A nanobody against a cyanobacterial MSMEG_0570 family protein

The starting design was a 119-residue nanobody that lay across the strands and C-terminal tail of its target, an MSMEG_0570 family nitrogen starvation response protein from Cyanophyceae. Nothing here was measured in an experiment: the structures and the effects on binding were all predicted by computation.

The target sequence: MPAVTFDIVWPDGSQDQFYSPSTVVHDYFQVGQGYALADFVHRSQTALTLASKRVEQRYGSPCSLALRQLQRVEQKASTFMDQPNAQVTILANDH

The starting nanobody: QLQLVESGGGLVQAGGSLRLSCTASGRSSYMGWFRQGPGKEREFVALISRKDGSTYYADSVKGRFTISRDNAKNTLYLQMNSLKSEDTAVYYCAALIFDSGGEERRTYWGKGTRVTVSS

Folding the sequences together gives this model.
Amino acid sequence: MPAVTFDIVWPDGSQDQFYSPSTVVHDYFQVGQGYALADFVHRSQTALTLASKRVEQRYGSPCSLALRQLQRVEQKASTFMDQPNAQVTILANDH
Amino acid sequence: QLQLVESGGGLVQAGGSLRLSCTASGRSSYMGWFRQGPGKEREFVALISRKDGSTYYADSVKGRFTISRDNAKNTLYLQMNSLKSEDTAVYYCAALIFDSGGEERRTYWGKGTRVTVSS
Repeated sequence: MPAVTFDIVWPDGSQDQFYSPSTVVHDYFQVGQGYALADFVHRSQTALTLASKRVEQRYGSPCSLALRQLQRVEQKASTFMDQPNAQVTILANDH
Repeated sequence: QLQLVESGGGLVQAGGSLRLSCTASGRSSYMGWFRQGPGKEREFVALISRKDGSTYYADSVKGRFTISRDNAKNTLYLQMNSLKSEDTAVYYCAALIFDSGGEERRTYWGKGTRVTVSS
């Protein structure tokens, strides 16, 4: 399965790279769209868990990188949970 | 160090227009605007890609604000139309550097320019 990488911008302007081992992530995120923080986290949980399961079905092991990406998303998002209009923005991979 | 200098802020009546400018000392992957209203956290307004000129907008400003750039002057613009009192904020120019291969990703900020929209 082709891996997918896209850039994201957190509510405070800090930046990150979002990795998925499966193109299934395109069913959950559109380039150029902003997502409310809680929505972004829920979509990340669903998409990366599914991507890890697809890797496991094809290759026999869960994708540790997908699960680590999810952990990083949850940890970073927790720092913004007190911001009522927090938004995460999905950008095209520019590198 | 990349330096960013904003200008063009001021007092404007609701329904009016204002154009912000930001001059940058160097290149970045994206440039854009964030804003911080009274008693609020800083929030995303708009970004533009240096590579292909793709634009990104917060839902609250779509259709009213237009981001653009002049590469020859290394200057970023934000055209703000149909201004509302909710648009009152300090507007910050931002330059986003995304690196592959372990280089530090950084966001550089200007000092901000104040926009006040009166009823």

With each chain numbered sequentially rather than by an antibody scheme, binder Y30, L47 and Y56 gathered around target L91, and both tyrosines hydrogen-bonded to the backbone of target A92. The nanobody's long third loop lay against target Q15, while binder F34 and W109 covered target G13. Each trial changed the best design so far, called the template, and was compared with it.

Trial 1, S29H/Y30R/E104T, gave a predicted gain. Binder R30 kept the tyrosine's contacts with target L91 and A92, and added salt bridges to target D7 and D94 and a hydrogen bond to Q15. Arginine plausibly suited this spot because its stem can lie along a leucine while its charged tip reaches acids. Binder H29 only grazed target D94 and binder T104 had no lasting contact, but the trial could not divide the credit. All three changes entered the template.

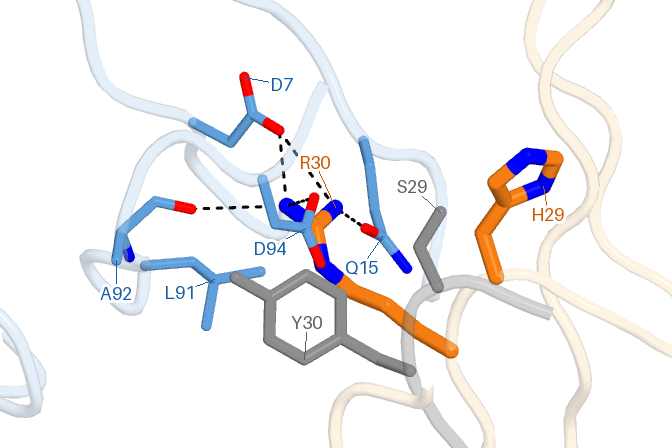
Y30R and S29H near target D7, Q15, L91, A92 and D94, with old side chains gray, new ones orange and target residues blue. Only one of the repeated predictions is pictured each time, with dashes for its possible hydrogen bonds; a bond that most other predictions lack is treated as absent in the text.

Trial 2, L47Y/L96S/F98N/R105S, brought a large predicted loss. In the template, binder L47, L96 and F98 had rested on target L91, Q15 and H95 respectively, and binder R105 had paired with target D7. The variant could not be placed reliably, so the loss of nonpolar packing was only a possible cause.

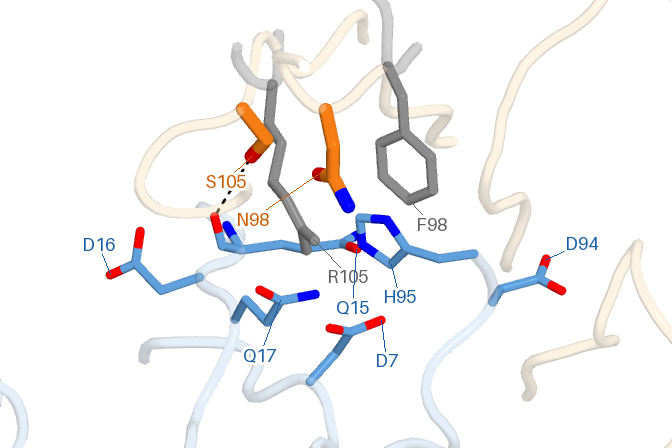
R105S and F98N beside target D7, Q15, D16, Q17, D94 and H95.

In trial 3, T107A produced a predicted loss. The threonine had hydrogen-bonded to the backbone of target G13, which alanine, lacking a hydroxyl, merely brushed. Binder R105 also lost its contacts with target D7 and D16, suggesting that the threonine had helped position the loop.

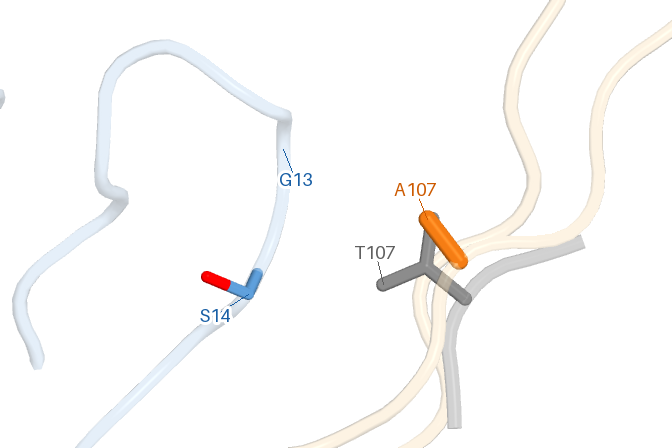
T107A beside target G13 and S14.

Trial 4 made the single change G101S, for a predicted gain. Glycine had made no stable contact, and serine only skimmed target Q17 and H95. Elsewhere, binder R30 settled against target D94, although binder D52 drew near that same acid and binder T107 lost its hydrogen bond. Serine may have restrained the loop, but the contacts gave no clear explanation. The change was kept.

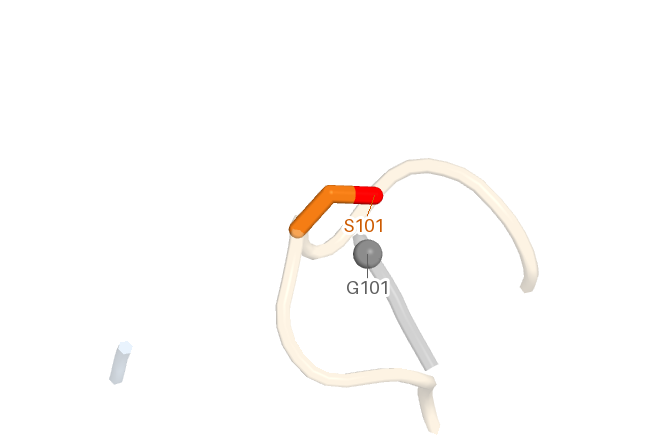
G101S, with no target residue near enough to be drawn.

Trial 5, H29S/R30Y/G102S/R106K, came out as a predicted loss. Tyrosine at binder position 30 still reached target L91 and A92 but could not form the salt bridges to D7 and D94. New hydrogen bonds to target Q15, from binder T107 and the backbone of K106, apparently did not compensate.

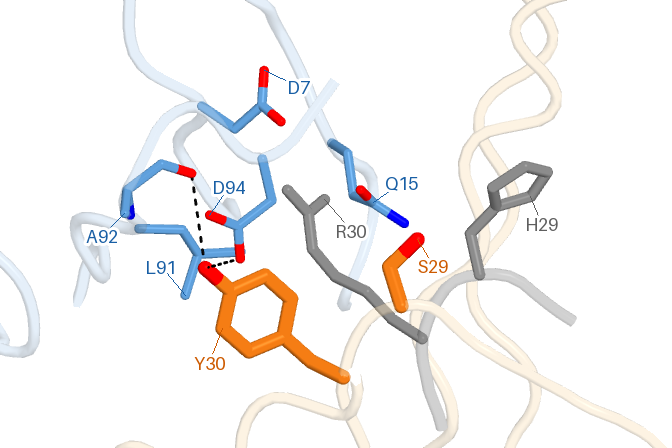
R30Y and H29S with target D7, Q15, L91, A92 and D94.

For trial 6, L47P/Y56L/S100G/G102R, the result was a large predicted loss. Binder L47 and Y56 had both leaned on target L91, whereas the other two positions had only fleeting contacts. No dependable binding arrangement emerged. Proline can disrupt a strand, but its effect could not be separated from the rest.

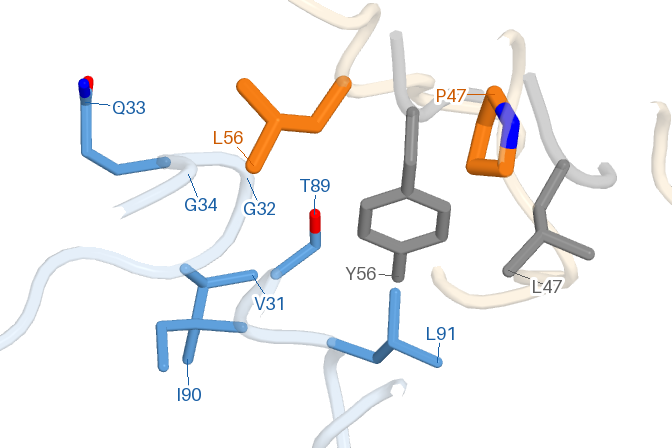
Y56L and L47P, with the variant laid onto the earlier design's pose, near target G32, T89 and L91.

Trial 7, S54T/L96Y/D99R/G102S, yielded a predicted gain. Where binder L96 had touched only target Q15, the longer tyrosine also lay against G13 and hydrogen-bonded to its backbone. Glycine leaves its backbone accessible, which may have suited a ring tipped with a hydroxyl. The other new residues had no lasting target contact, though they may have acted indirectly, and binder D52 no longer crowded target D94. All four changes were carried forward.

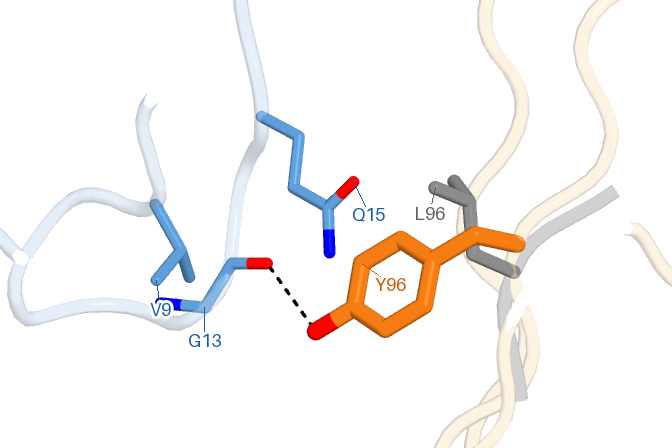
L96Y beside target V9, G13 and Q15.

Trial 8 tested Y56L alone, and the predicted loss was large. The tyrosine had spanned target G32 and L91 and bonded to the backbone of A92. Leucine touched target G32, Q33 and T89 instead, so it seemed to lack the reach and the polar tip needed for L91 and A92.

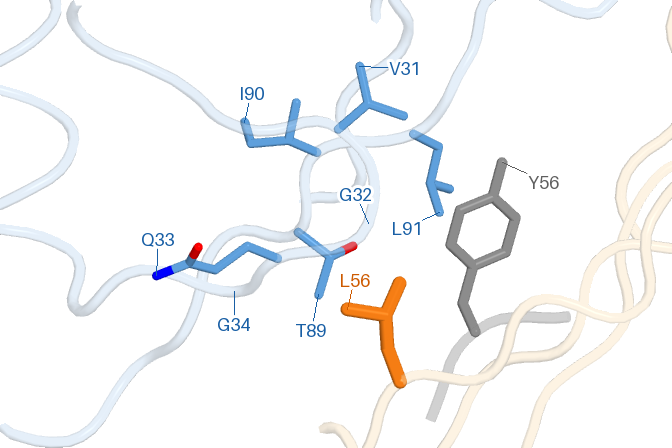
Y56L near target G32, Q33, T89 and L91.

In trial 9, R30Y by itself caused a large predicted loss. Contacts with target L91 and A92 survived, but the salt bridges to D7 and D94 and the hydrogen bond to Q15 disappeared. The nanobody also shifted, picking up target P11 and D12 while binder L47 left target L91. This isolated the value of the arginine, which probably lay in its charged tip.

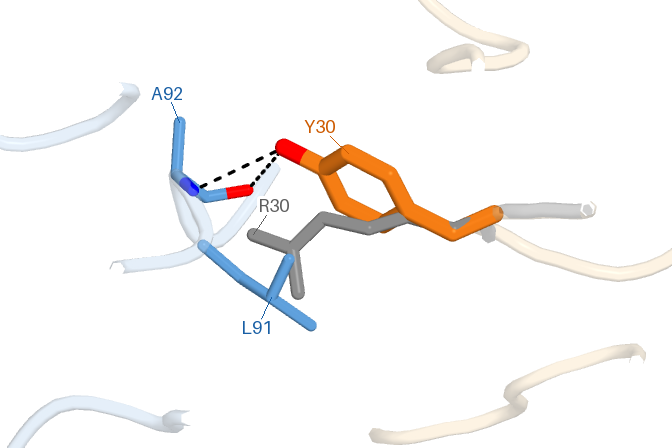
R30Y, with the old binder laid onto the new pose, beside target L91 and A92.

Trial 10, R30Y/K51R/Y96L, led to a large predicted loss. Binder R51 formed a salt bridge to target D94, which the lysine had only rested against. That apparently could not replace the polar network of binder R30 and the hold of binder Y96 on target G13.

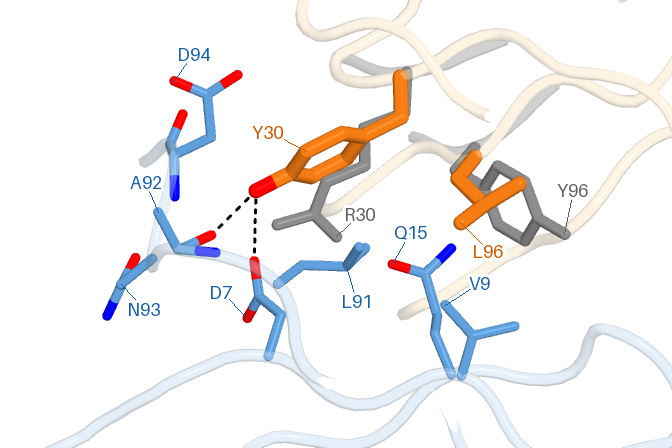
R30Y and Y96L among target D7, V9, Q15, L91, A92 and D94.

With H29S/R30Y/Y96L/S101G, trial 11 showed a large predicted loss. These returns to starting residues removed the side chains that had engaged target D7, D94 and the backbone of G13. The modelled complex was too uncertain for any new contacts to be read.

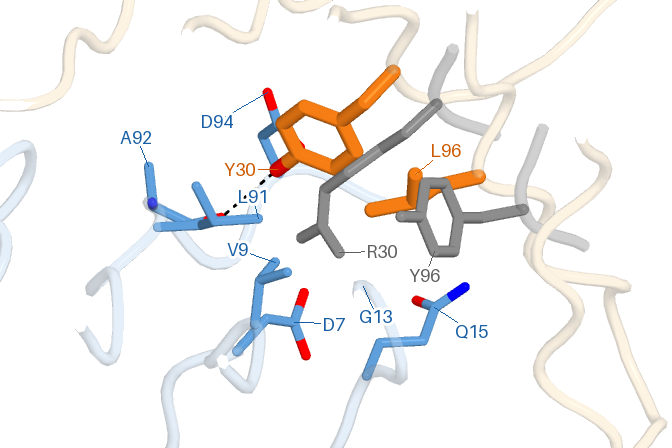
R30Y and Y96L with target D7, G13, Q15, L91 and D94.

Trial 12, R30Y/T54S/Y96L, also ended in a large predicted loss. Binder Y30 hydrogen-bonded to target D94 this time, but a neutral bond seemed a poor substitute for the salt bridges. Binder L96 sat on target V9 rather than G13 and Q15, and binder position 54 stayed out of the interface.

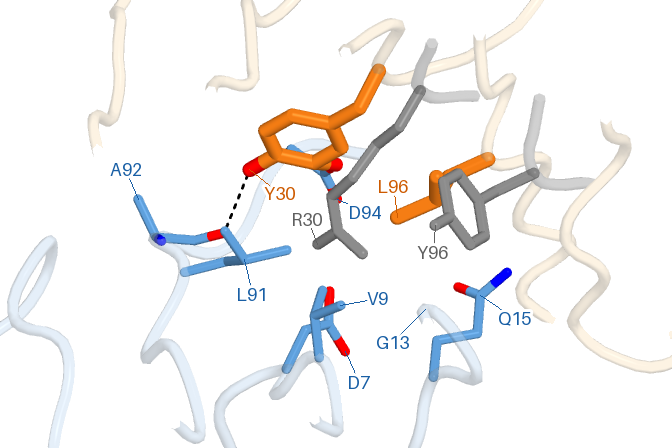
R30Y and Y96L near target D7, V9, G13, Q15 and D94.

Trial 13 combined H29N/R30Y/Y96L/E103G, at a large predicted loss. The variant had no trustworthy placement on the target. Binder H29 and E103 had made little or no contact, so removing R30 and Y96 was the likelier cause.

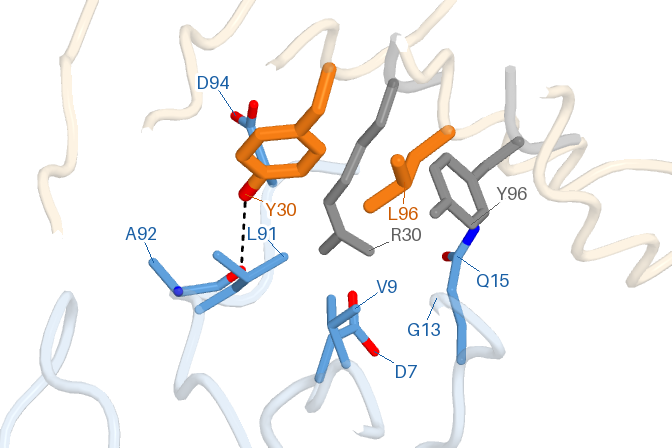
R30Y and Y96L alongside target D7, G13, L91, A92 and D94.

In trial 14, H29N/R30Y/Y96L/R99D gave a large predicted loss. Binder N29 gained a hydrogen bond to the backbone of target D94, but binder Y30 lacked the salt bridges and L96 no longer reached target G13. Binder Y56 also lost its bond to target A92, so the asparagine's contribution was probably outweighed.

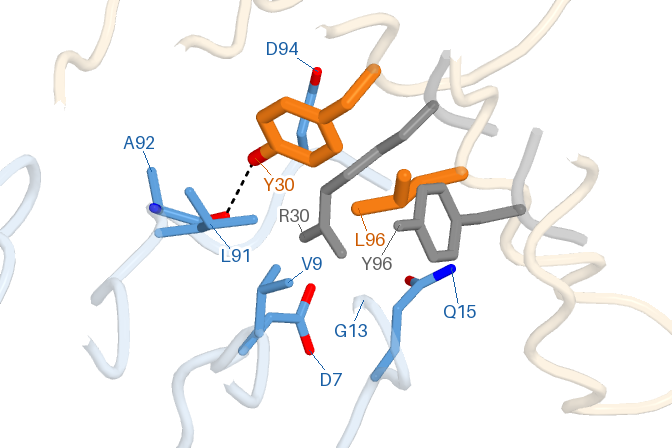
R30Y and Y96L beside target D7, V9, G13, Q15, A92 and D94.

Trial 15, R30T, resulted in a predicted loss. The short threonine offered only a hydrogen bond to target D94, giving up the arginine's salt bridges and its contacts with Q15, L91 and A92. Missing charge could account for both threonine and tyrosine falling short, but the contacts did not explain why threonine cost less.

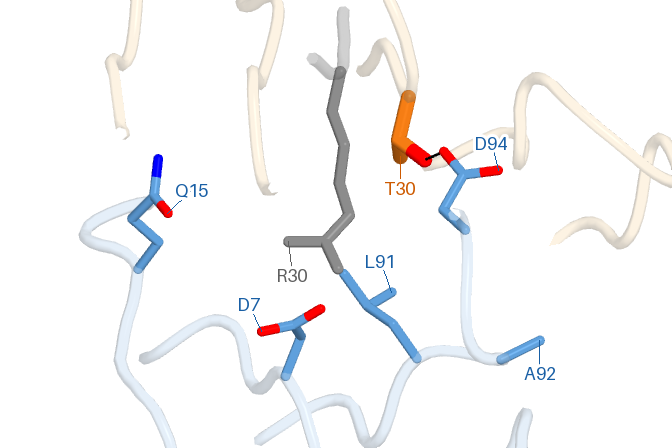
R30T with target D7, Q15, L91, A92 and D94.

Trial 16, R105T, delivered a predicted gain. The arginine had made a salt bridge to target D7, a hydrogen bond to H95 and contacts with D16 and Q17, while threonine simply rested on Q15. However, binder E103 now made a backbone-to-backbone hydrogen bond with target Q17, and binder F98 reached target D94. The smaller side chain may have let the loop settle along the strand, even though binder D52 again approached target D94. T105 joined the template.

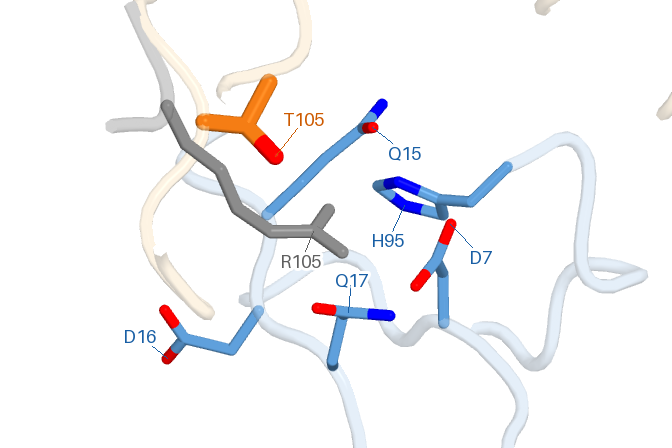
R105T beside target D7, Q15, D16, Q17 and H95.

Trial 17, L47Y/K51N/Y56F/F98L, met with a large predicted loss. The old residues had covered target G32, L91, D94 and H95, and phenylalanine lacked the hydroxyl with which binder Y56 could bond to target A92. With no reliable model of the complex, no single change could be blamed.

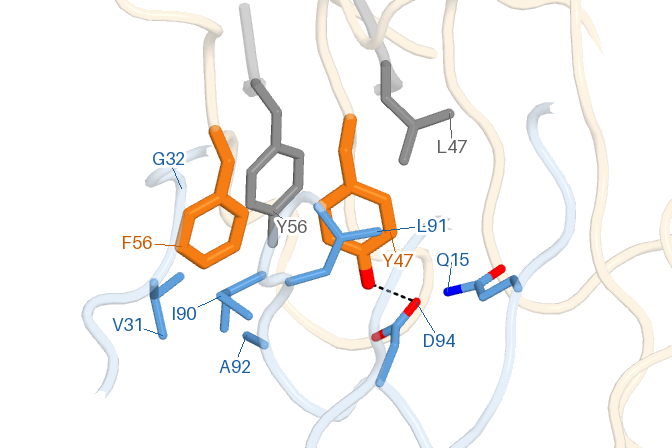
Y56F and L47Y near target G32, I90, L91 and A92.

In trial 18, F98W left the prediction essentially unchanged. Tryptophan lay against target D94 and H95 as phenylalanine had, and added a hydrogen bond to H95. That may have been offset by lost packing between binder R30 and target D7, and between binder K51 and target D94. The template kept F98.

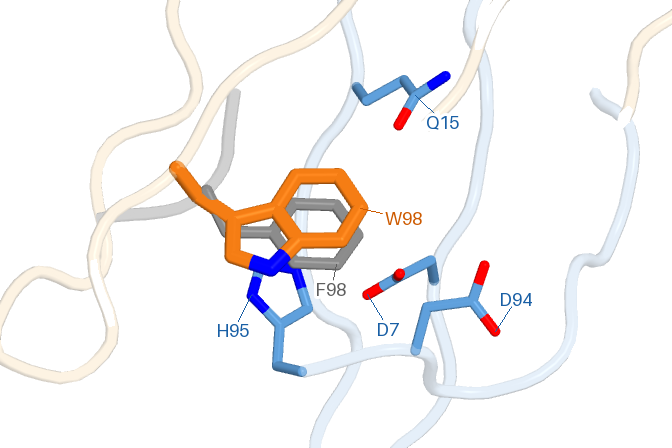
F98W with target D7, Q15, D94 and H95.

The best design overall came from trial 16. It carried S29H/Y30R/S54T/L96Y/D99R/G101S/G102S/E104T/R105T and showed a large predicted gain over the start, with a confidently modelled interface.

Its sequence: QLQLVESGGGLVQAGGSLRLSCTASGRSHRMGWFRQGPGKEREFVALISRKDGTTYYADSVKGRFTISRDNAKNTLYLQMNSLKSEDTAVYYCAAYIFRSSSETTRTYWGKGTRVTVSS

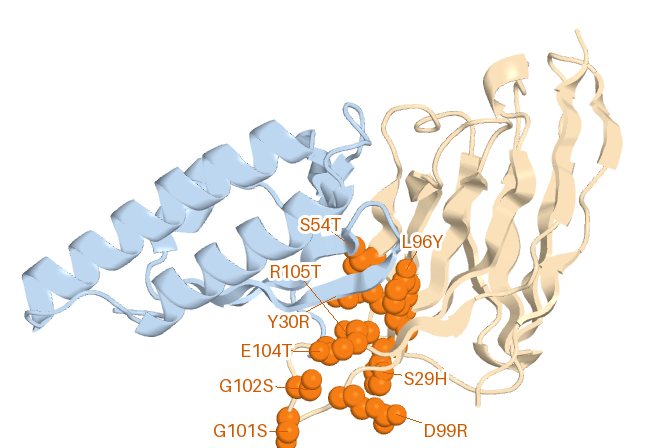
The whole final complex, with the target pale blue, the binder pale orange and side chains that differ from the start as orange spheres.

What the predictions favored most clearly was a binder that covered target L91 while satisfying the polar groups around it. That meant arginine at binder position 30, bridging target D7 and D94, and tyrosine at position 56, reaching the backbone of target A92. Binder F34, F44, L47 and W109 supplied the surrounding packing, though none was tested alone. In the binder's long loop, the predictions favored serine at 101 and threonine at 105 and 107, and accepted either phenylalanine or tryptophan at 98. Tyrosine at 96 appeared to suit target G13, but was only ever changed along with other residues.

The changes to avoid were tyrosine or threonine at binder position 30, leucine at 56 and alanine at 107, and every combination that replaced L47 also gave a large predicted loss. Positive charge was favored only in the right place: arginines at binder positions 30 and 105 both paired with target D7, yet the predictions preferred keeping the first and replacing the second.